Swaps in an antibody Fv against a Bacillota AAA family ATPase

Target sequence: MGSLRFTQENQNILFIGTSGVGKTHLATAIGIEGCKQGISTQFIRCSDLINKLQTARVQGRSEEVLRRYARFQILIIDEIGYLPIESVGAKLFFQLIERRYERKSTIITTNIPLSKWGNTFSDKMLANAILDRLVHHAKVIRITGRSY

Starting Fv, heavy and light chains: VH: DVQLQESGPSLVKPSQTLSLTCSVTGDSGRIFILSWIRKFPGNRLEYMGYVASDGDVGYNPSLKSRISITRDTSKNQYYLDLNSVTTEDTATYYCANTFRGYWGQGTLVTVSA VL: DIVLTQSPATLSVTPGNSVSLSCRASQSVLSILHWYQQKSHESPRLLIKYARTLESGIPSRFRGRGRGTRFRLSINSVETEDFGMYFCQQLLSSLGTFGGGTKLEIK

Backbone model:
Amino acid sequence: MGSLRFTQENQNILFIGTSGVGKTHLATAIGIEGCKQGISTQFIRCSDLINKLQTARVQGRSEEVLRRYARFQILIIDEIGYLPIESVGAKLFFQLIERRYERKSTIITTNIPLSKWGNTFSDKMLANAILDRLVHHAKVIRITGRSY
Amino acid sequence: DVQLQESGPSLVKPSQTLSLTCSVTGDSGRIFILSWIRKFPGNRLEYMGYVASDGDVGYNPSLKSRISITRDTSKNQYYLDLNSVTTEDTATYYCANTFRGYWGQGTLVTVSA
Amino acid sequence: DIVLTQSPATLSVTPGNSVSLSCRASQSVLSILHWYQQKSHESPRLLIKYARTLESGIPSRFRGRGRGTRFRLSINSVETEDFGMYFCQQLLSSLGTFGGGTKLEIK
Repeated sequence: MGSLRFTQENQNILFIGTSGVGKTHLATAIGIEGCKQGISTQFIRCSDLINKLQTARVQGRSEEVLRRYARFQILIIDEIGYLPIESVGAKLFFQLIERRYERKSTIITTNIPLSKWGNTFSDKMLANAILDRLVHHAKVIRITGRSY
Repeated sequence: DVQLQESGPSLVKPSQTLSLTCSVTGDSGRIFILSWIRKFPGNRLEYMGYVASDGDVGYNPSLKSRISITRDTSKNQYYLDLNSVTTEDTATYYCANTFRGYWGQGTLVTVSA
Repeated sequence: DIVLTQSPATLSVTPGNSVSLSCRASQSVLSILHWYQQKSHESPRLLIKYARTLESGIPSRFRGRGRGTRFRLSINSVETEDFGMYFCQQLLSSLGTFGGGTKLEIK
């Protein structure tokens, strides 16, 4: 029973594929299993997470909100790439990912090929930094043409 | 794993165009940003520019009128053109993925009459 | 543009002693800062990425710390193979800017 072993090694999971191929369903199933095992788990859409972080920054509460989302043992961030992310939001997102790096597990779903994340984030360098931190200890699962 | 190799002339005359090729072998599908960097005599490193996997480029403003960085996706090759060179462009030129720490061996280009 | 200022420009040390090199950014680069070593006639060698993550194959006597605008590279018990140039590089902005370097030399 190694379905949640990735959390013990602080590994990430990235589901990549076109819309409607079941990425969110798979990510949600992992989250439900985490909750069943008593693992602190949070699901959030990427746009909602970015909005929460930007709102917290305006309110002077960035550290509080970053720490909150950094604490979940499993954080599922759904639909990266659905909406563009502005520079401020992208920087906040990187700071969250960096705080979780090698300490917690993050599950990402996206319909954007990794080579095109620069279009989602406002800066090619920052997009590459985010991706590099996410993928370093990650299982990347491409869900296209699943025929087996 | 990934290997990068610069090739091109070692001597270029003033006012000519310096043209270099970077050949990438290995796990090339993971290179998101390929950069050109040069080291001057005196050990100063200058970031010249990049090309991203989607074809977008970024250039050092000090070079913006003279530099072109391009990619041939079918050959997995990257190109640097630097126009109207002077002796101040004498340097060792590298192609690199600096996020991953992959560097070519570098090629010394001397600009001399 | 983000300017990286490294200090000191030259650092003389007796092997066995420990040293610390400084890199200061003109504005925050978060933790997106790499440290490179470059010996004569070699390509730069990545030591530390993202301010404090040790690159695979790099000895544990190297340690990076810092975030925002102030960064340090420490070398515990310097060995003779450590002499050479050290550069910091930021990768937050659209161009990957380098510091001016610190030369580590035998005292």

The site was mostly helical. The heavy chain met target Lys124, Met125 and Asn128, while the light chain covered target Phe94, Asp132 and Arg133. Numbering is sequential along each chain; binder residues are marked heavy or light, and all others are the target's. Structures and outcomes alike were computed, and real binding may differ.

Variant 1 changed light leucine 30 to methionine, serine 31 to threonine and tyrosine 50 to tryptophan. In CDR-L1, light Leu30 had rested against Lys91, Phe94 and Gln95, and light Ser31 had grazed Phe94 and Glu98. Light Tyr50, in CDR-L2, had contacted Phe94, Ala129 and Arg133 and hydrogen-bonded to Asp132. The swaps seemed to hurt predicted binding badly. No reliable pose emerged; tryptophan's extra bulk and missing hydroxyl were plausible causes.

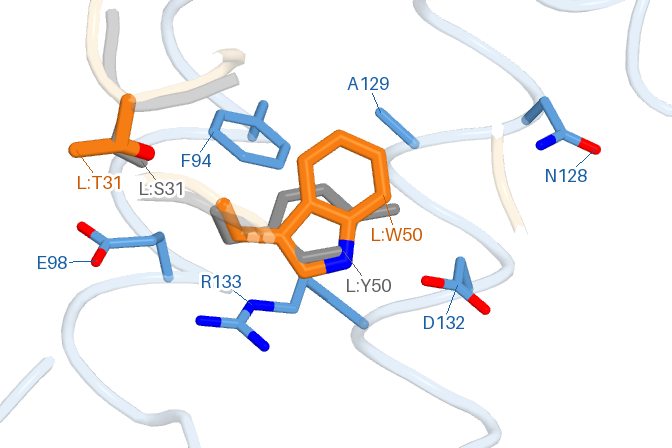
Light tyrosine 50 to tryptophan and serine 31 to threonine, overlaid on the earlier pose near Phe94, Glu98 and Asp132, with old side chains gray, new ones orange and target residues blue. Here and below, any dashes link polar atoms that lie close in one sampled model; a bond that most other predictions lack is treated as absent in the text.

Variant 2 changed heavy phenylalanine 32 to tryptophan, phenylalanine 99 to leucine and arginine 100 to histidine. Heavy Phe32, in CDR-H1, had touched Ser115 and Asn128. In CDR-H3, heavy Phe99 had covered Met125, Asn128 and Ala129, and heavy Arg100 had skimmed Asp132. The computed verdict was strongly detrimental. The complex could not be placed with confidence, perhaps because tryptophan was too large.

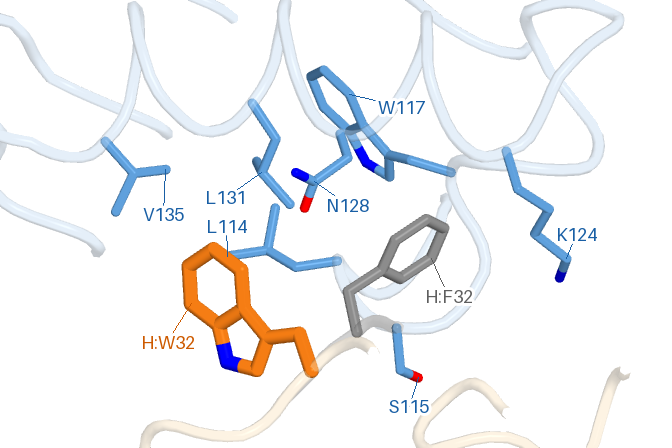
Heavy phenylalanine 32 to tryptophan, near Ser115, Trp117 and Asn128.

Variant 3 changed heavy aspartate 54 to serine, light leucine 30 to isoleucine and light tyrosine 50 to valine. Heavy Asp54, in CDR-H2, had formed a salt bridge with Lys124, and the light residues had flanked Phe94. Once edited, the binder was expected to grip far more loosely than the running best. Its pose was unresolved. Serine lacks the charge for Lys124 and valine cannot hydrogen-bond to Asp132, so either loss could have mattered.

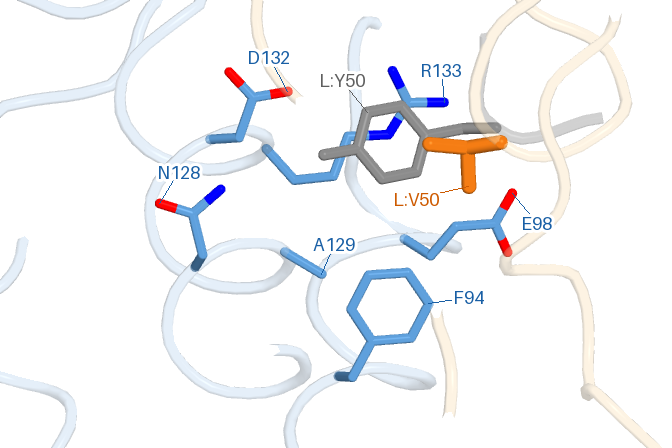
Light tyrosine 50 to valine, overlaid on the earlier pose near Phe94, Asp132 and Arg133.

Variant 4 changed heavy phenylalanine 32 to tyrosine, heavy isoleucine 33 to leucine and light serine 93 to lysine. Beside heavy Phe32 and its contact with Ser115, heavy Ile33 had lain against Lys124, Met125 and Asn128; light Ser93 had brushed Asp123 and Met125. Predicted affinity fell sharply, with no dependable pose. Even these modest CDR-H1 swaps may have disturbed a close fit, though the lysine was equally suspect.

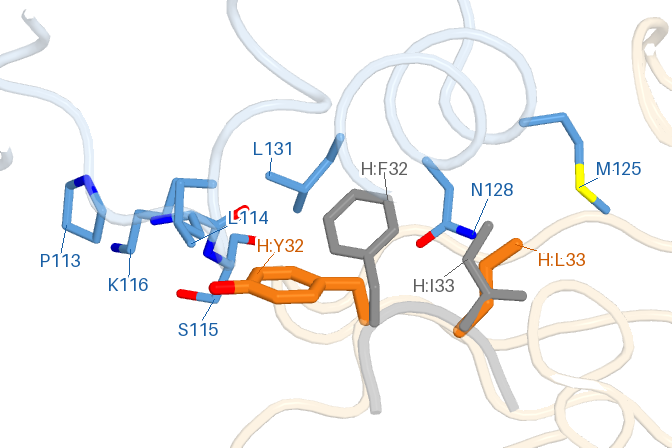
Heavy phenylalanine 32 to tyrosine and isoleucine 33 to leucine, overlaid on the earlier pose near Ser115, Met125 and Asn128.

Variant 5 changed heavy arginine 30 to tyrosine, heavy isoleucine 31 to leucine and light threonine 53 to glutamate. Neither heavy residue had held a steady contact; light Thr53 had hydrogen-bonded to Arg133. So edited, the binder was predicted to bind more strongly, and it became the running best. Heavy Tyr30 reached Leu114, Leu131 and Val135, and heavy Leu31 met Asn128 with a backbone hydrogen bond. Light Glu53 touched Tyr101 and salt-bridged Arg133. Hydrophobic burial and charge pairing probably outweighed a lost hydrogen bond from heavy Ser53 to the Ser115 backbone.

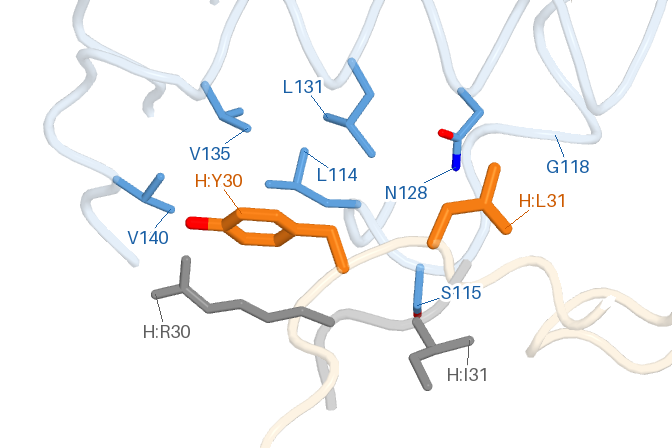
Heavy arginine 30 to tyrosine and isoleucine 31 to leucine near Leu114, Asn128, Leu131 and Val135, with the old binder overlaid on the new pose.

Variant 6 changed light leucine 30 to methionine, serine 31 to glycine and glycine 96 to histidine. The old residues had, respectively, lain against Lys91, Phe94 and Gln95, hydrogen-bonded to Glu98, and grazed Met125. Against the running best, this was predicted to be a much poorer binder. Methionine kept leucine's partners, glycine lost Glu98, and histidine pressed on Met125. Heavy Tyr47 lost Met125, and heavy Ile33 and Tyr50 lost Lys124, suggesting that histidine displaced the heavy chain.

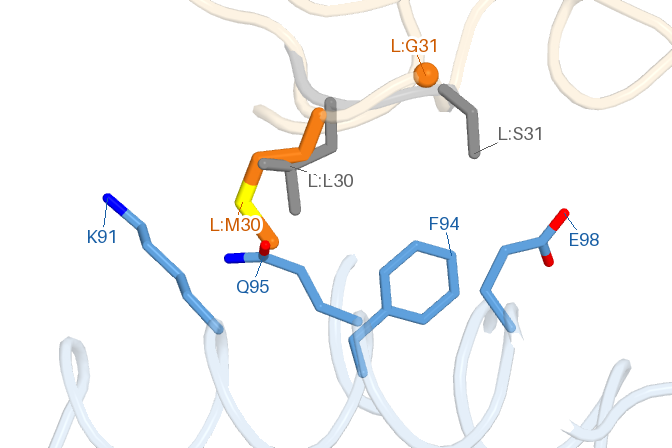
Light leucine 30 to methionine and serine 31 to glycine, near Lys91, Phe94, Gln95 and Glu98.

Variant 7 changed heavy tyrosine 30 to aspartate, heavy phenylalanine 99 to glutamine and light leucine 92 to valine. The rings had covered the Leu114 patch and the stretch from Met125 to Ala129; light Leu92 had touched Lys91. The swaps seemed neutral for predicted binding and were not kept. Aspartate left the patch, glutamine retained only Asn128, and valine just reached Asp123 and Leu126. The contacts did not explain why these losses cost so little.

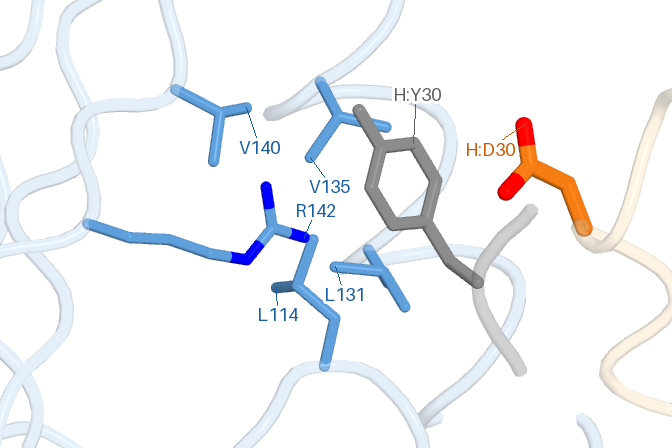
Heavy tyrosine 30 to aspartate, near Leu114, Leu131 and Val135.

Variant 8 changed heavy phenylalanine 99 to arginine, light glutamate 53 to tyrosine and light leucine 95 to tyrosine. Heavy Phe99 had covered Met125, Asn128 and Ala129, light Glu53 had paired with Arg133, and light Leu95 had skimmed Met125. The modelled verdict was detrimental. Arginine hydrogen-bonded to Asn128 and salt-bridged Asp132. Light Tyr53 lay against Tyr101 and Arg133, while light Tyr95 still only skimmed Met125. The lost Arg133 salt bridge and looser heavy-chain packing around Lys124, Met125 and Asn128 probably outweighed the gains.

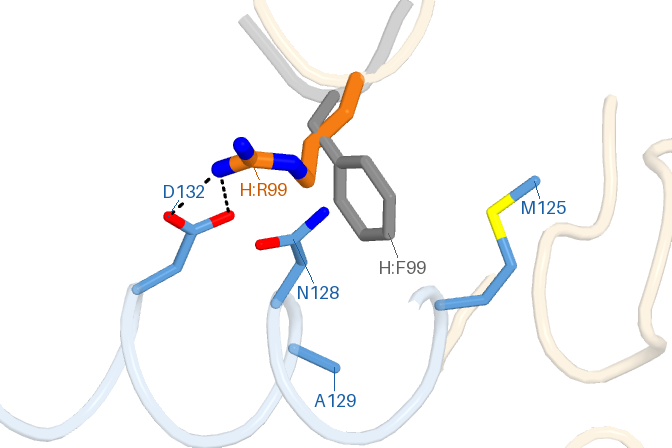
Heavy phenylalanine 99 to arginine, near Met125, Asn128, Ala129 and Asp132.

Variant 9 changed heavy aspartate 54 to serine, light tyrosine 50 to leucine and light serine 93 to threonine. The old residues had, respectively, paired with Lys124, bonded to Asp132 beside Phe94 and Arg133, and brushed Asp123 and Met125. The expected grip was far looser than the running best's, and no credible pose formed. As in variant 3, two polar anchors went together, so their effects could not be separated.

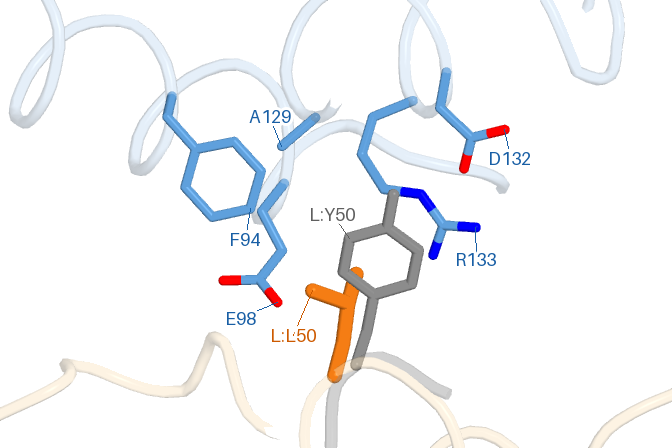
Light tyrosine 50 to leucine, overlaid on the earlier pose near Phe94, Asp132 and Arg133.

Variant 10 changed heavy leucine 34 to tryptophan, heavy arginine 100 to lysine and light serine 31 to threonine. Heavy Leu34 had lacked steady contact, heavy Arg100 had grazed Asp132, and light Ser31 had bonded to Glu98. In the modelled complex the swaps enhanced affinity, and all were carried forward. Tryptophan also made no steady contact, lysine brushed Asp132 and His136, and threonine brushed Phe94 and Glu98 without the bond. Heavy Tyr30 gained a hydrogen bond to Asp132, and heavy Phe32 replaced heavy Leu31 against Asn128. Tryptophan may have helped indirectly by reshaping CDR-H1.

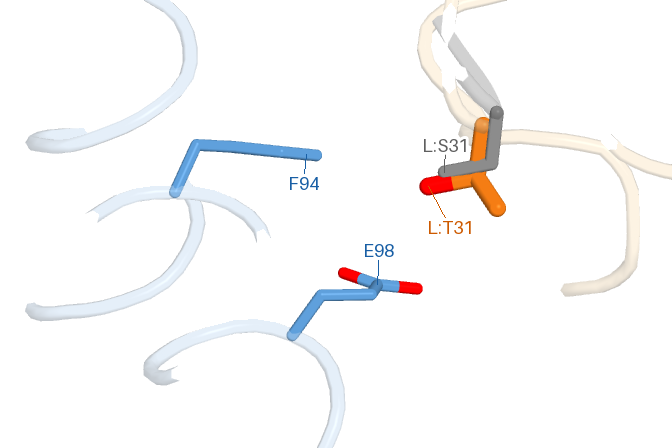
Light serine 31 to threonine, near Phe94 and Glu98.

Variant 11 changed heavy tyrosine 50 to glycine, light leucine 30 to proline and light isoleucine 32 to leucine. Heavy Tyr50 had leaned on Lys124 and Met125. Both light residues had touched Phe94, with light Ile32 also reaching Ala129. This binder was predicted to bind far less strongly, and its placement was uncertain. Glycine removes an entire ring and proline constrains the backbone, so both chains may have lost their fit.

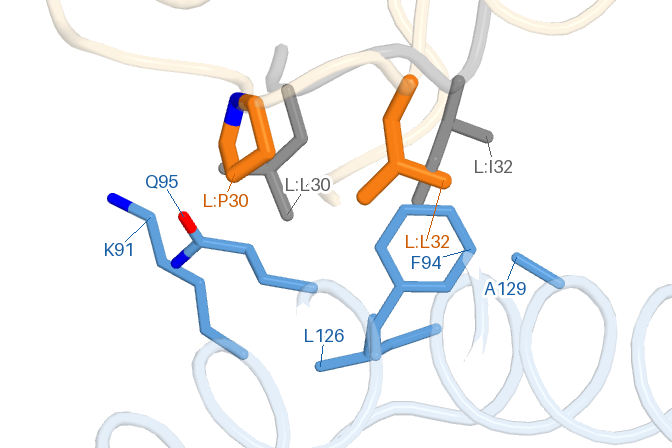
Light isoleucine 32 to leucine and leucine 30 to proline, near Lys91, Phe94 and Ala129.

Variant 12 changed heavy tyrosine 50 to phenylalanine, light serine 94 to aspartate and light leucine 95 to asparagine. Heavy Tyr50 had contacted Lys124 and Met125; in CDR-L3, light Ser94 had made a backbone hydrogen bond to Asp123, and light Leu95 had skimmed Met125. The result was predicted to be a better binder and became the running best. Phenylalanine kept both partners, and asparagine had none. Light Asp94 nestled against Lys124 and Met125 and hydrogen-bonded to their backbone, while light Leu91 gained Met125. A carboxylate suits exposed amides at the start of a helix, which may explain the gain.

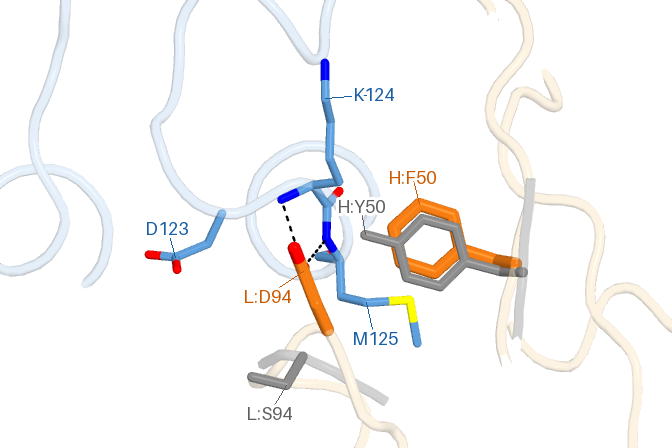
Light serine 94 to aspartate and heavy tyrosine 50 to phenylalanine, near Asp123, Lys124 and Met125.

Variant 13 changed heavy tyrosine 30 to phenylalanine, phenylalanine 50 to tyrosine and phenylalanine 99 to leucine. These had touched, respectively, Leu114 and Val135; Lys124 and Met125; and Met125, Asn128 and Ala129. Predicted binding seemed about unchanged, and the running best stood. Heavy Phe30 added Val140, while heavy Tyr50, heavy Leu99 and light Asp94 all lost Met125, the leucine gaining Asp132. These positions apparently tolerated similar side chains.

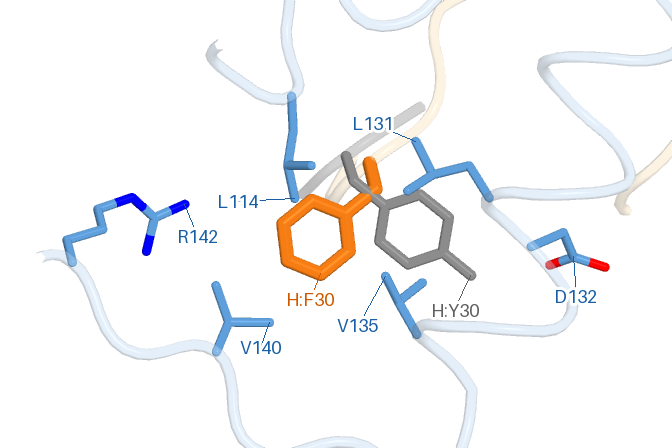
Heavy tyrosine 30 to phenylalanine, near Leu114, Val135 and Val140.

Variant 14 changed heavy aspartate 54 to serine, light arginine 52 to serine and light glutamate 53 to threonine. Heavy Asp54 had paired with Lys124, and light Arg52 had sat near the like-charged Arg103. Light Glu53, close to Glu102, had bonded to Tyr101 and salt-bridged Arg133. The computed verdict was strongly detrimental. Heavy Ser54 only grazed Asn119, light Ser52 had no steady partner, and light Thr53 hydrogen-bonded to Arg133. Losing the salt bridges probably cost more than easing the repulsions returned.

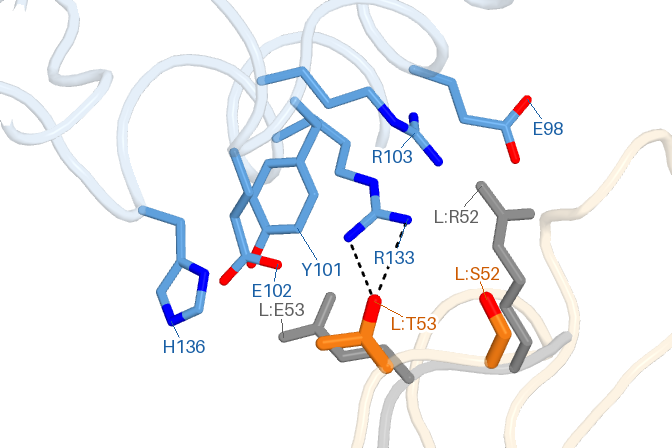
Light glutamate 53 to threonine and arginine 52 to serine, near Tyr101, Arg103 and Arg133.

Variant 12, carrying the swaps of variants 5 and 10 as well, was the best overall, with a confidently modelled interface and far better predicted binding than the start.

Final Fv: VH: DVQLQESGPSLVKPSQTLSLTCSVTGDSGYLFIWSWIRKFPGNRLEYMGFVASDGDVGYNPSLKSRISITRDTSKNQYYLDLNSVTTEDTATYYCANTFKGYWGQGTLVTVSA VL: DIVLTQSPATLSVTPGNSVSLSCRASQSVLTILHWYQQKSHESPRLLIKYARELESGIPSRFRGRGRGTRFRLSINSVETEDFGMYFCQQLLSDNGTFGGGTKLEIK

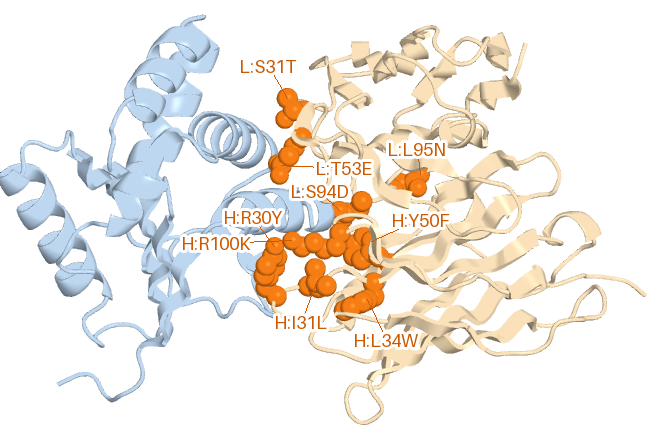
The final complex, target pale blue and binder pale orange, with side chains that differ from the start as orange spheres.

Since swaps always came in groups, each preference remained an inference. The predictions favored acidic side chains at heavy 54 and 56 for Lys124, at light 53 for Arg133, and at light 94 for the Lys124 and Met125 backbone. Asp132 was served by light Tyr50 and, in the final model, a salt bridge from heavy Lys100. Packing favored light Leu30 and Ile32 on Phe94, heavy Phe32 and Ile33 around Asn128, and a ring at heavy 50 against Lys124. Heavy 30 and 99 accepted aromatics but appeared more forgiving. The predictions argued against replacing light Tyr50, light Leu30, heavy Phe32 or heavy Asp54, against removing the charge at light 53, and against adding bulk at light 96 beside Met125.